# Reading a nanobody interface with alanine racemase

Target, alanine racemase from Faecalibacterium (possibly a single domain): MGSVLQVIGIMPLKKNVPHPRTADWKLKTCPECGRECWYQTNNAKLVLRVNPDMKFVCSECALKAGRN

Starting nanobody: QVQLVESGGGSVQAGGSLRLSCVASGDTSSIIIVGWFRQAPGKEREGVAALNRRRGSIYYADSVKGRFTVSLDNAKNTVYLQMNSLKPEDTALYYCAAFTTFTANSRSALNNNYWGQGTQVTVSA

Co-folded model of the target and the binder:
């Protein structure tokens, strides 16, 4: 596996999605940039069971990582 | 891009069995995690099973352990959910979801999860 490949969960930014789309979306801050974003708790619970190292970042931080 | 199509839903009496299929197409080599979710009327969508293709790890929700089995046919790009000993509380719309790789130089980082339209499972007493 290449060193630049990783599985990242993407959290929509609150500025782009002002209201939660389902009741399980909870506000969190992006650990990389601190911006408010939506953590999709039911999805995250399932995927973390099979990939406990998965990181969740906002869409902008994910895009910045892709440029590097 | 990844497309997912679920099939195999239907009506069955309690104690019966069904096998759901999730056929993936498009950039299927990018799929790392496949999950099965379900949503019953008036309830939140819940994860029932997941499989990590790279690690081989498998998860089942407690409510389905011992009754449901997830499996993978890599040659057909198909993930199955075998549902045995079905109960009325298993009645729901079942969704397949795929989570894909994100690479440092990939513009696909903006969307790394994909969903099917769902297949209905109805279990009568």

The site includes a helical stretch of the target from Asn42 to Val50, the loop that follows, an N-terminal segment from Val4 to Ile10, and a helix around Ala62. Numbering is sequential along each chain, with no antibody scheme.

All structures and effects on binding here are computed by a predictive model, not measured in a laboratory. Each round alters the nanobody and is compared with the baseline, the best design so far.

## Round 1: asparagine 52 to tyrosine, phenylalanine 102 to valine

Asn52 in CDR2 touches target Val50 and hydrogen-bonds to its backbone. Phe102 in CDR3 pairs backbones with target Gln6 and rests against Ile8, Ala62, Ala65 and Gly66. What follows from enlarging one and shrinking the other?

Prediction: The predicted effect is negative, and the baseline stays. The model cannot place this variant reliably. A lost hydrogen bond or reduced nonpolar contact could be responsible, but the replacements cannot be judged separately.

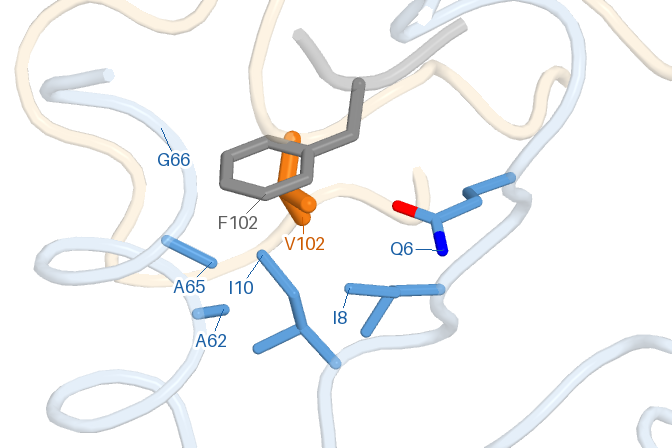
Phenylalanine 102 to valine near target Gln6, Ile8 and Ala62, with the old side chain gray, the new one orange and target residues blue. Only one of the repeated predictions is pictured each time, with dashes for its possible hydrogen bonds; the text follows the consensus of the predictions, so the two can differ.

## Round 2: alanine 104 to valine

Ala104 in CDR3 touches target Val4 and forms backbone hydrogen bonds with Val4, Gly66 and Arg67. How does a branched side chain fare here?

Prediction: Predicted affinity is about the same, so alanine stays. Val104 lies against target Gly66 and Arg67 without those hydrogen bonds, suggesting that they are dispensable.

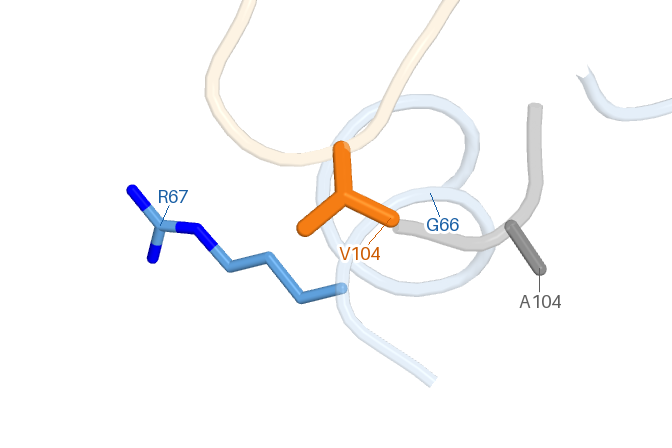
Alanine 104 to valine beside target Gly66 and Arg67, with the old binder overlaid on the new pose.

## Round 3: serine 57 to tyrosine

Ser57 in CDR2 hydrogen-bonds to the backbone of target Val50. What does an aromatic ring do in its place?

Prediction: The variant ranks about level and is not kept. Tyr57 meets target Val50 and Pro52, but the serine's bond disappears, as do the links from binder Arg55 to target Asn51 and binder Phe102 to target Ala65. These changes may cancel out.

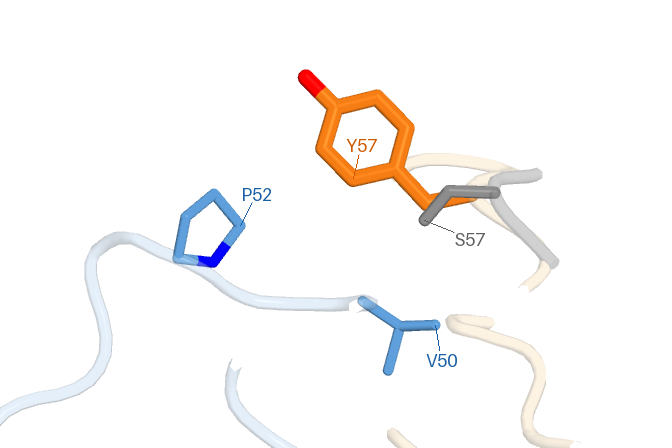
Serine 57 to tyrosine beside target Val50 and Pro52.

## Round 4: alanine 104 to tyrosine, asparagine 112 to valine

Ala104 has its backbone bonds to target Val4, Gly66 and Arg67. Asn112, also in CDR3, touches target Ile10 and hydrogen-bonds to the backbone of Ile8. How does this pair of replacements rank?

Prediction: It ranks worse and is dropped. No dependable binding arrangement emerges. Tyrosine may be too bulky, or valine's inability to form a side-chain hydrogen bond may matter.

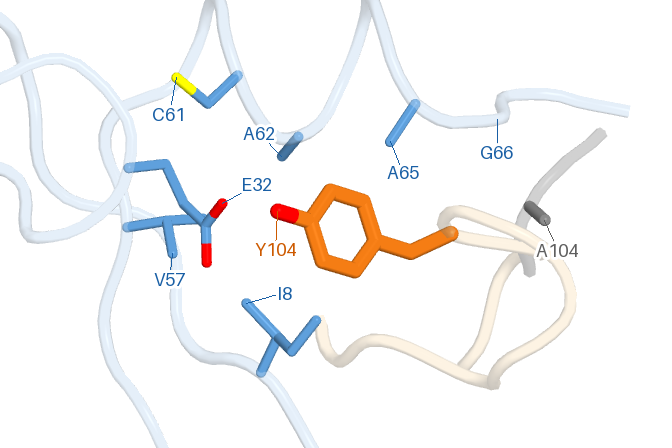
Alanine 104 to tyrosine, with target residues including Ile8, Cys61, Ala62 and Gly66.

## Round 5: alanine 109 to proline

Ala109 in CDR3 rests against target Ala62. What happens when proline restricts the backbone here?

Prediction: Predicted binding is essentially unchanged, and the baseline stands. Pro109 makes no lasting target contact, and binder Phe102 loses target Ala65, so both contacts seem minor.

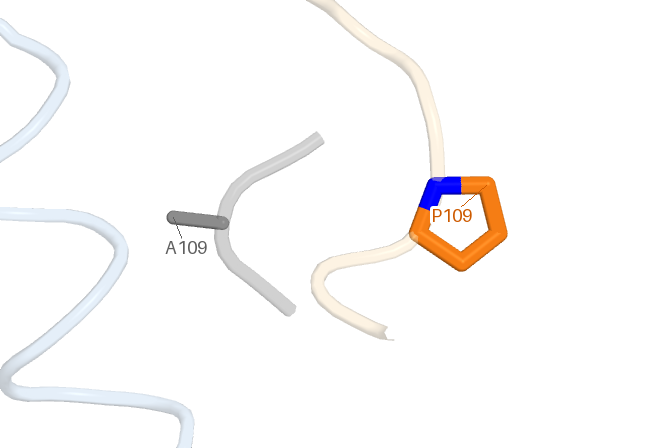
Alanine 109 to proline, with the old binder overlaid on the new pose and no target residue near enough to draw.

## Round 6: serine 57 to threonine

Ser57 bonds to the backbone of target Val50. What difference does an added methyl group make?

Prediction: The predicted effect is neutral, and serine remains. Thr57 forms the same hydrogen bond, and its methyl appears to add little.

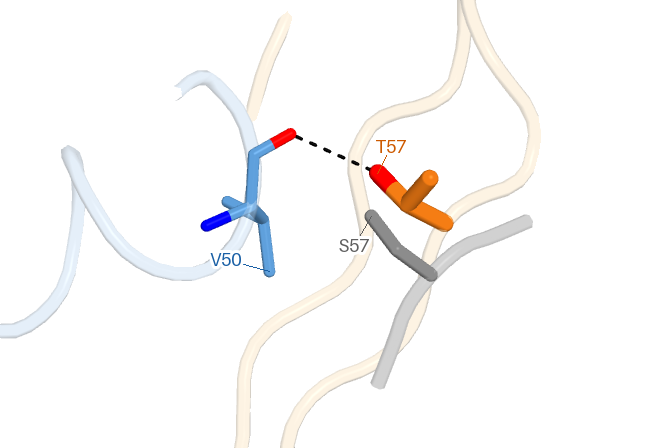
Serine 57 to threonine beside target Val50.

## Round 7: serine 57 to isoleucine

What if the hydroxyl that bonds Ser57 to target Val50 gives way to a branched hydrocarbon?

Prediction: Predicted affinity is higher, and Ile57 enters the baseline. It nestles against target Val50, while its predecessor's hydrogen bond and the one from binder Arg55 to target Asn51 are lost. Since tyrosine and threonine make no difference, an aliphatic shape probably suits this valine better than a ring or hydroxyl.

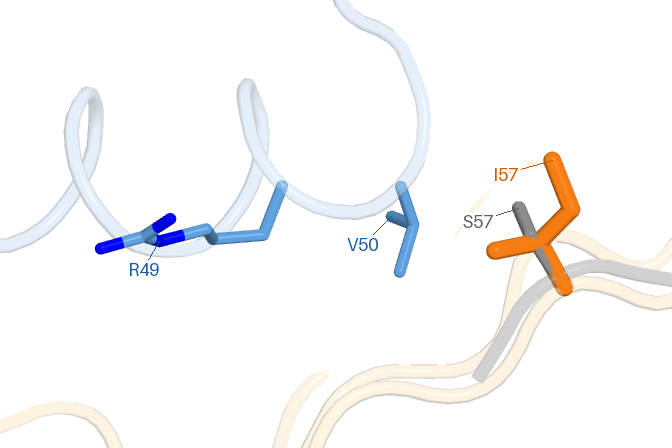
Serine 57 to isoleucine beside target Arg49 and Val50.

## Round 8: isoleucine 33 to tyrosine

Ile33 in CDR1 sits against target Val47, Val50 and Asn51. How does a larger side chain perform there?

Prediction: The result is a large predicted loss, so isoleucine stays. The model finds no trustworthy placement for the variant. A long, rigid tyrosine plausibly crowds a spot that isoleucine already fills.

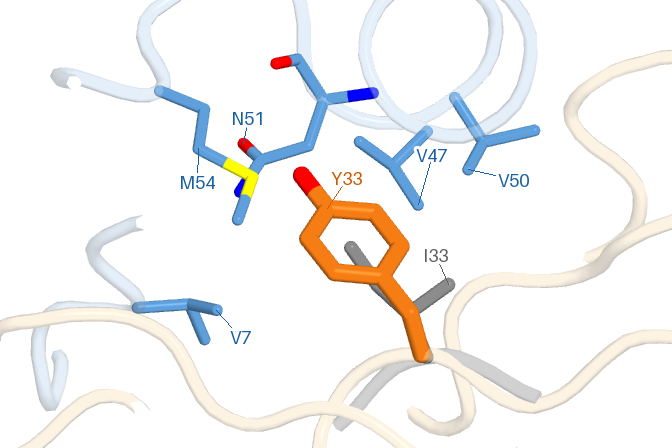
Isoleucine 33 to tyrosine near target Val47, Val50 and Asn51, with the variant overlaid on the earlier pose.

## Round 9: isoleucine 32 to valine, threonine 103 to proline

Ile32 in CDR1 contacts target Val7, and Thr103 in CDR3 contacts target Leu5. What comes of trimming the first and stiffening the second?

Prediction: The pair is predicted to improve binding, and both replacements are carried forward. Val32 keeps target Val7, while Pro103 only grazes Gly66. Binder Arg54 gains a hydrogen bond to the backbone of target Leu5, and binder Phe102 reaches target Ile10. The loops may settle more favorably, though neither replacement can be credited alone.

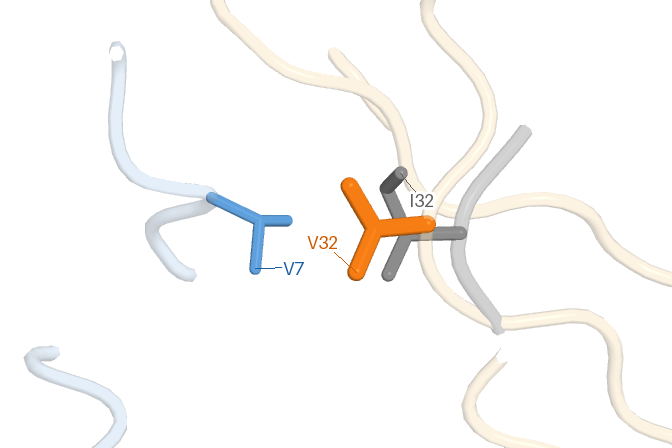
Isoleucine 32 to valine beside target Val7.

## Round 10: phenylalanine 99 to tryptophan

Phe99 in CDR3 lies against target Val47. What does a larger ring system do?

Prediction: The predicted effect is positive, and Trp99 joins the baseline. It retains target Val47 and also reaches Asn43 and Met54. The broader indole probably covers surface that phenylalanine leaves open.

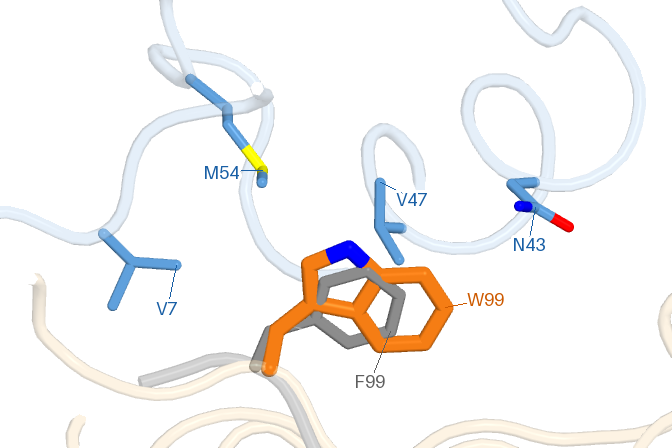
Phenylalanine 99 to tryptophan among target Val7, Asn43, Val47 and Met54.

## Round 11: arginine 55 to lysine

Arg55 in CDR2 forms a salt bridge with target Asp53. Does the type of positive side chain matter?

Prediction: The two rank about equally, and arginine stays. Lys55 hydrogen-bonds to target Asn51 instead, so one polar link apparently substitutes for another.

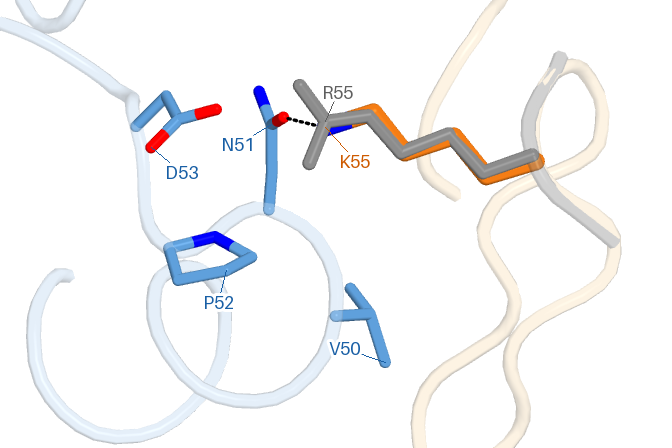
Arginine 55 to lysine beside target Asn51 and Asp53.

## Round 12: threonine 100 to tyrosine

Thr100 in CDR3 only brushes target Val7. What is the effect of extending it?

Prediction: Predicted affinity is much lower, and threonine is retained. Tyr100 merely skims target Val7, Ile8 and Ile10, while binder Pro103 gains contact with target Leu5. These contacts do not explain the drop, though the ring might disturb the loop's shape.

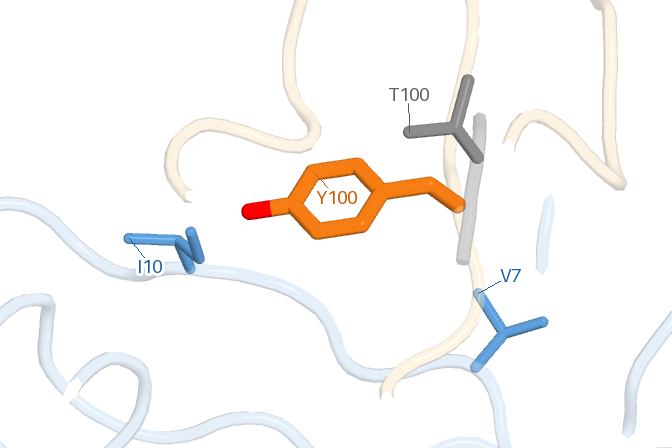
Threonine 100 to tyrosine near target Val7 and Ile10.

## Round 13: asparagine 52 to tyrosine, proline 103 to leucine

Asn52 touches target Val50 and bonds to its backbone, while Pro103 now lightly touches target Leu5. How do larger residues at both positions fare?

Prediction: They rank far worse, and neither is kept. Tyr52 contacts target Val50 and Asn51 without the hydrogen bond, and Leu103 has no stable partner. Binder Arg54 loses target Leu5, and binder Trp99 loses target Asn43. Tyr52 also appears in round 1's predicted loss, which makes it suspect, but it is never tried alone.

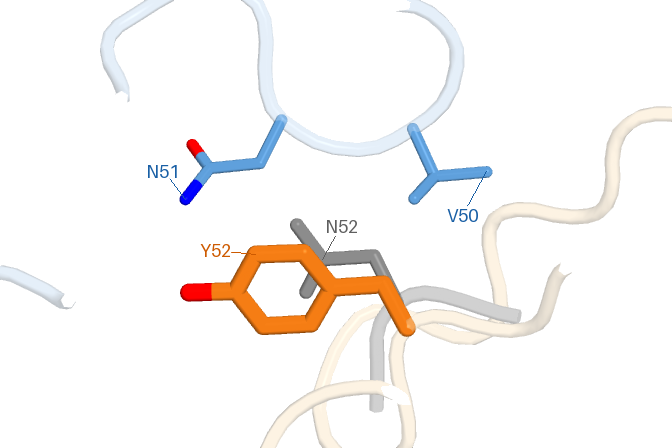
Asparagine 52 to tyrosine beside target Val50 and Asn51.

## Round 14: isoleucine 58 to tryptophan

Ile58 in CDR2 makes only glancing contact with target Val50. What does more bulk do here?

Prediction: Predicted affinity hardly moves, so the baseline holds. Trp58 is just as marginal, probably because this position faces mostly away from the target. The bond from binder Arg54 to target Leu5 vanishes without evident cost.

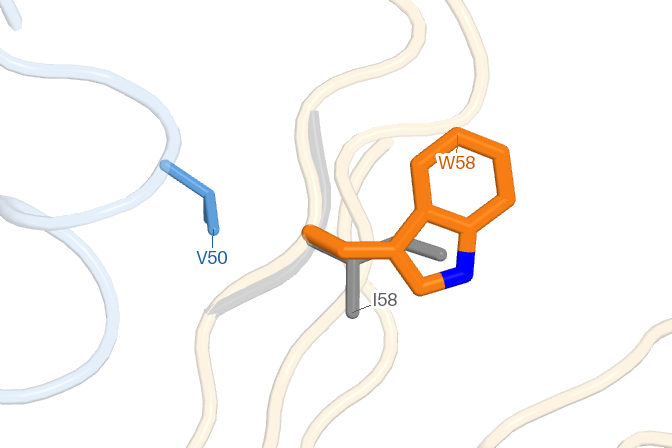
Isoleucine 58 to tryptophan near target Val50.

## Round 15: phenylalanine 102 to arginine, asparagine 111 to serine

Phe102 now rests against target Ile10, Ala62, Leu63 and Gly66, and Asn111 in CDR3 grazes target Ile10. What follows from introducing a charge and shortening the asparagine?

Prediction: There is no clear predicted change, and the pair is set aside. Neither new residue holds a consistent target contact. Phe102 may therefore matter less than its contacts imply, unless Ser111 compensates.

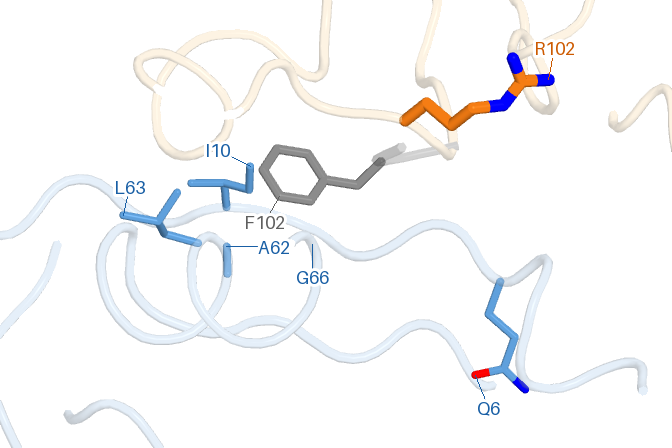
Phenylalanine 102 to arginine, with target Gln6, Ile10, Ala62, Leu63 and Gly66.

## Round 16: leucine 51 to phenylalanine

Leu51 in CDR2 is only just in reach of target Val50. How does an aromatic side chain compare?

Prediction: It ranks much the same, and leucine stays. Phe51 is equally peripheral, perhaps because it points into the nanobody.

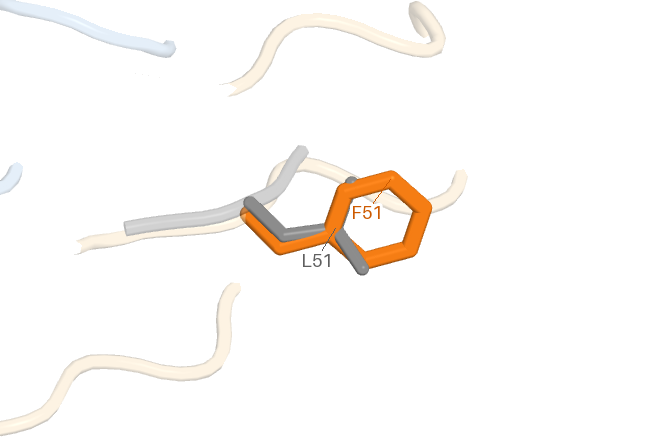
Leucine 51 to phenylalanine, with no target residue near enough to draw.

## Round 17: alanine 104 to valine

In the current baseline, Ala104 makes only faint contact with target Leu5, Gly66 and Arg67. What does valine do in this setting?

Prediction: The predicted effect is again neutral, and alanine remains. Val104 has no persistent target contact, which suggests that this position contributes little.

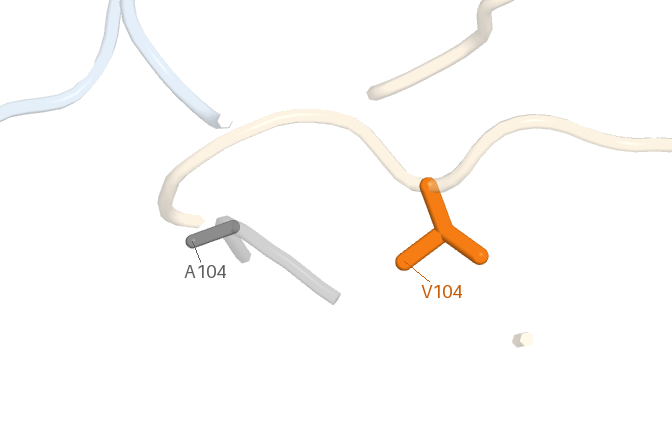
Alanine 104 to valine, with the old binder overlaid on the new pose and no target residue near enough to draw.

## Round 18: tyrosine 59 to aspartate

Tyr59 in CDR2 lies against target Leu46 and Arg49. What happens with a negative charge next to that arginine?

Prediction: The replacement is predicted to impair binding severely and is rejected. Asp59 forms a salt bridge with target Arg49 and still touches Leu46, and binder Glu44 picks up target Thr22 and Ala23. However, binder Ile33 loses target Val50, binder Phe37 loses target Leu46, and binder Arg54 loses target Leu5. The nanobody seems to shift, and an exposed charge pair probably cannot replace the ring's coverage.

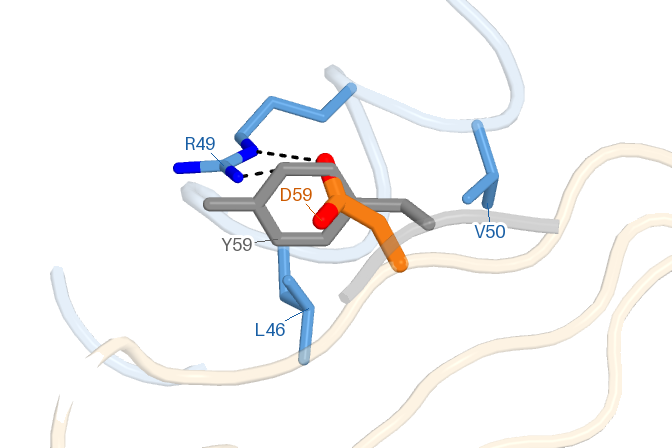
Tyrosine 59 to aspartate beside target Leu46, Arg49 and Val50.

## The resulting design

The best design carries Val32, Ile57, Trp99 and Pro103. It ranks far better than the start, with moderate confidence in its predicted interface.

Its sequence: QVQLVESGGGSVQAGGSLRLSCVASGDTSSIVIVGWFRQAPGKEREGVAALNRRRGIIYYADSVKGRFTVSLDNAKNTVYLQMNSLKPEDTALYYCAAWTTFPANSRSALNNNYWGQGTQVTVSA

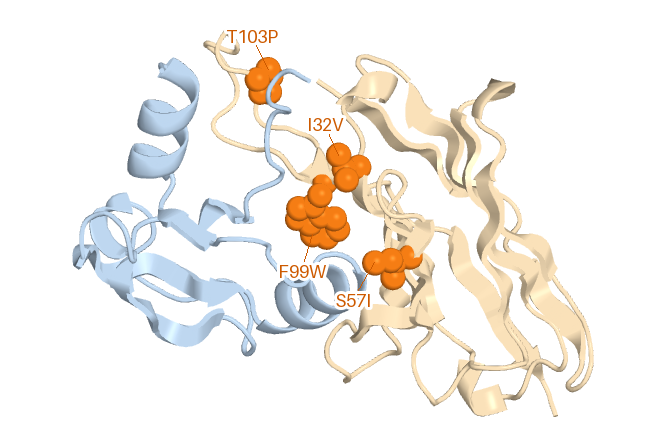
The whole final complex, with the target pale blue, the binder pale orange and side chains that differ from the start as orange spheres.

## What this target wants from a binder

The predictions favor well-fitted nonpolar coverage of the target helix bearing Leu46, Val47 and Val50. On the binder, that means branched aliphatic residues at 33 and 57, a broad tryptophan at 99 reaching target Met54, and tyrosine at 59 across target Leu46 and Arg49. Framework Phe37, Glu44, Arg45 and Trp115 also meet this helix, but are untested.

Toward the target's N-terminal segment, the predictions favor binder Val32 and Pro103 as a pair, with a compact threonine at 100. Binder Asn52 and Asn112 hydrogen-bond to the target backbone and seem worth keeping, although that evidence comes only from paired replacements.

Binder positions 51, 55, 58 and 109 tolerate the replacements tried without a predicted gain, as does 104 with valine. The predictions argue against tyrosine at 33 or 100, probably at 52 too, and against trading the ring at 59 for aspartate, even though a salt bridge forms.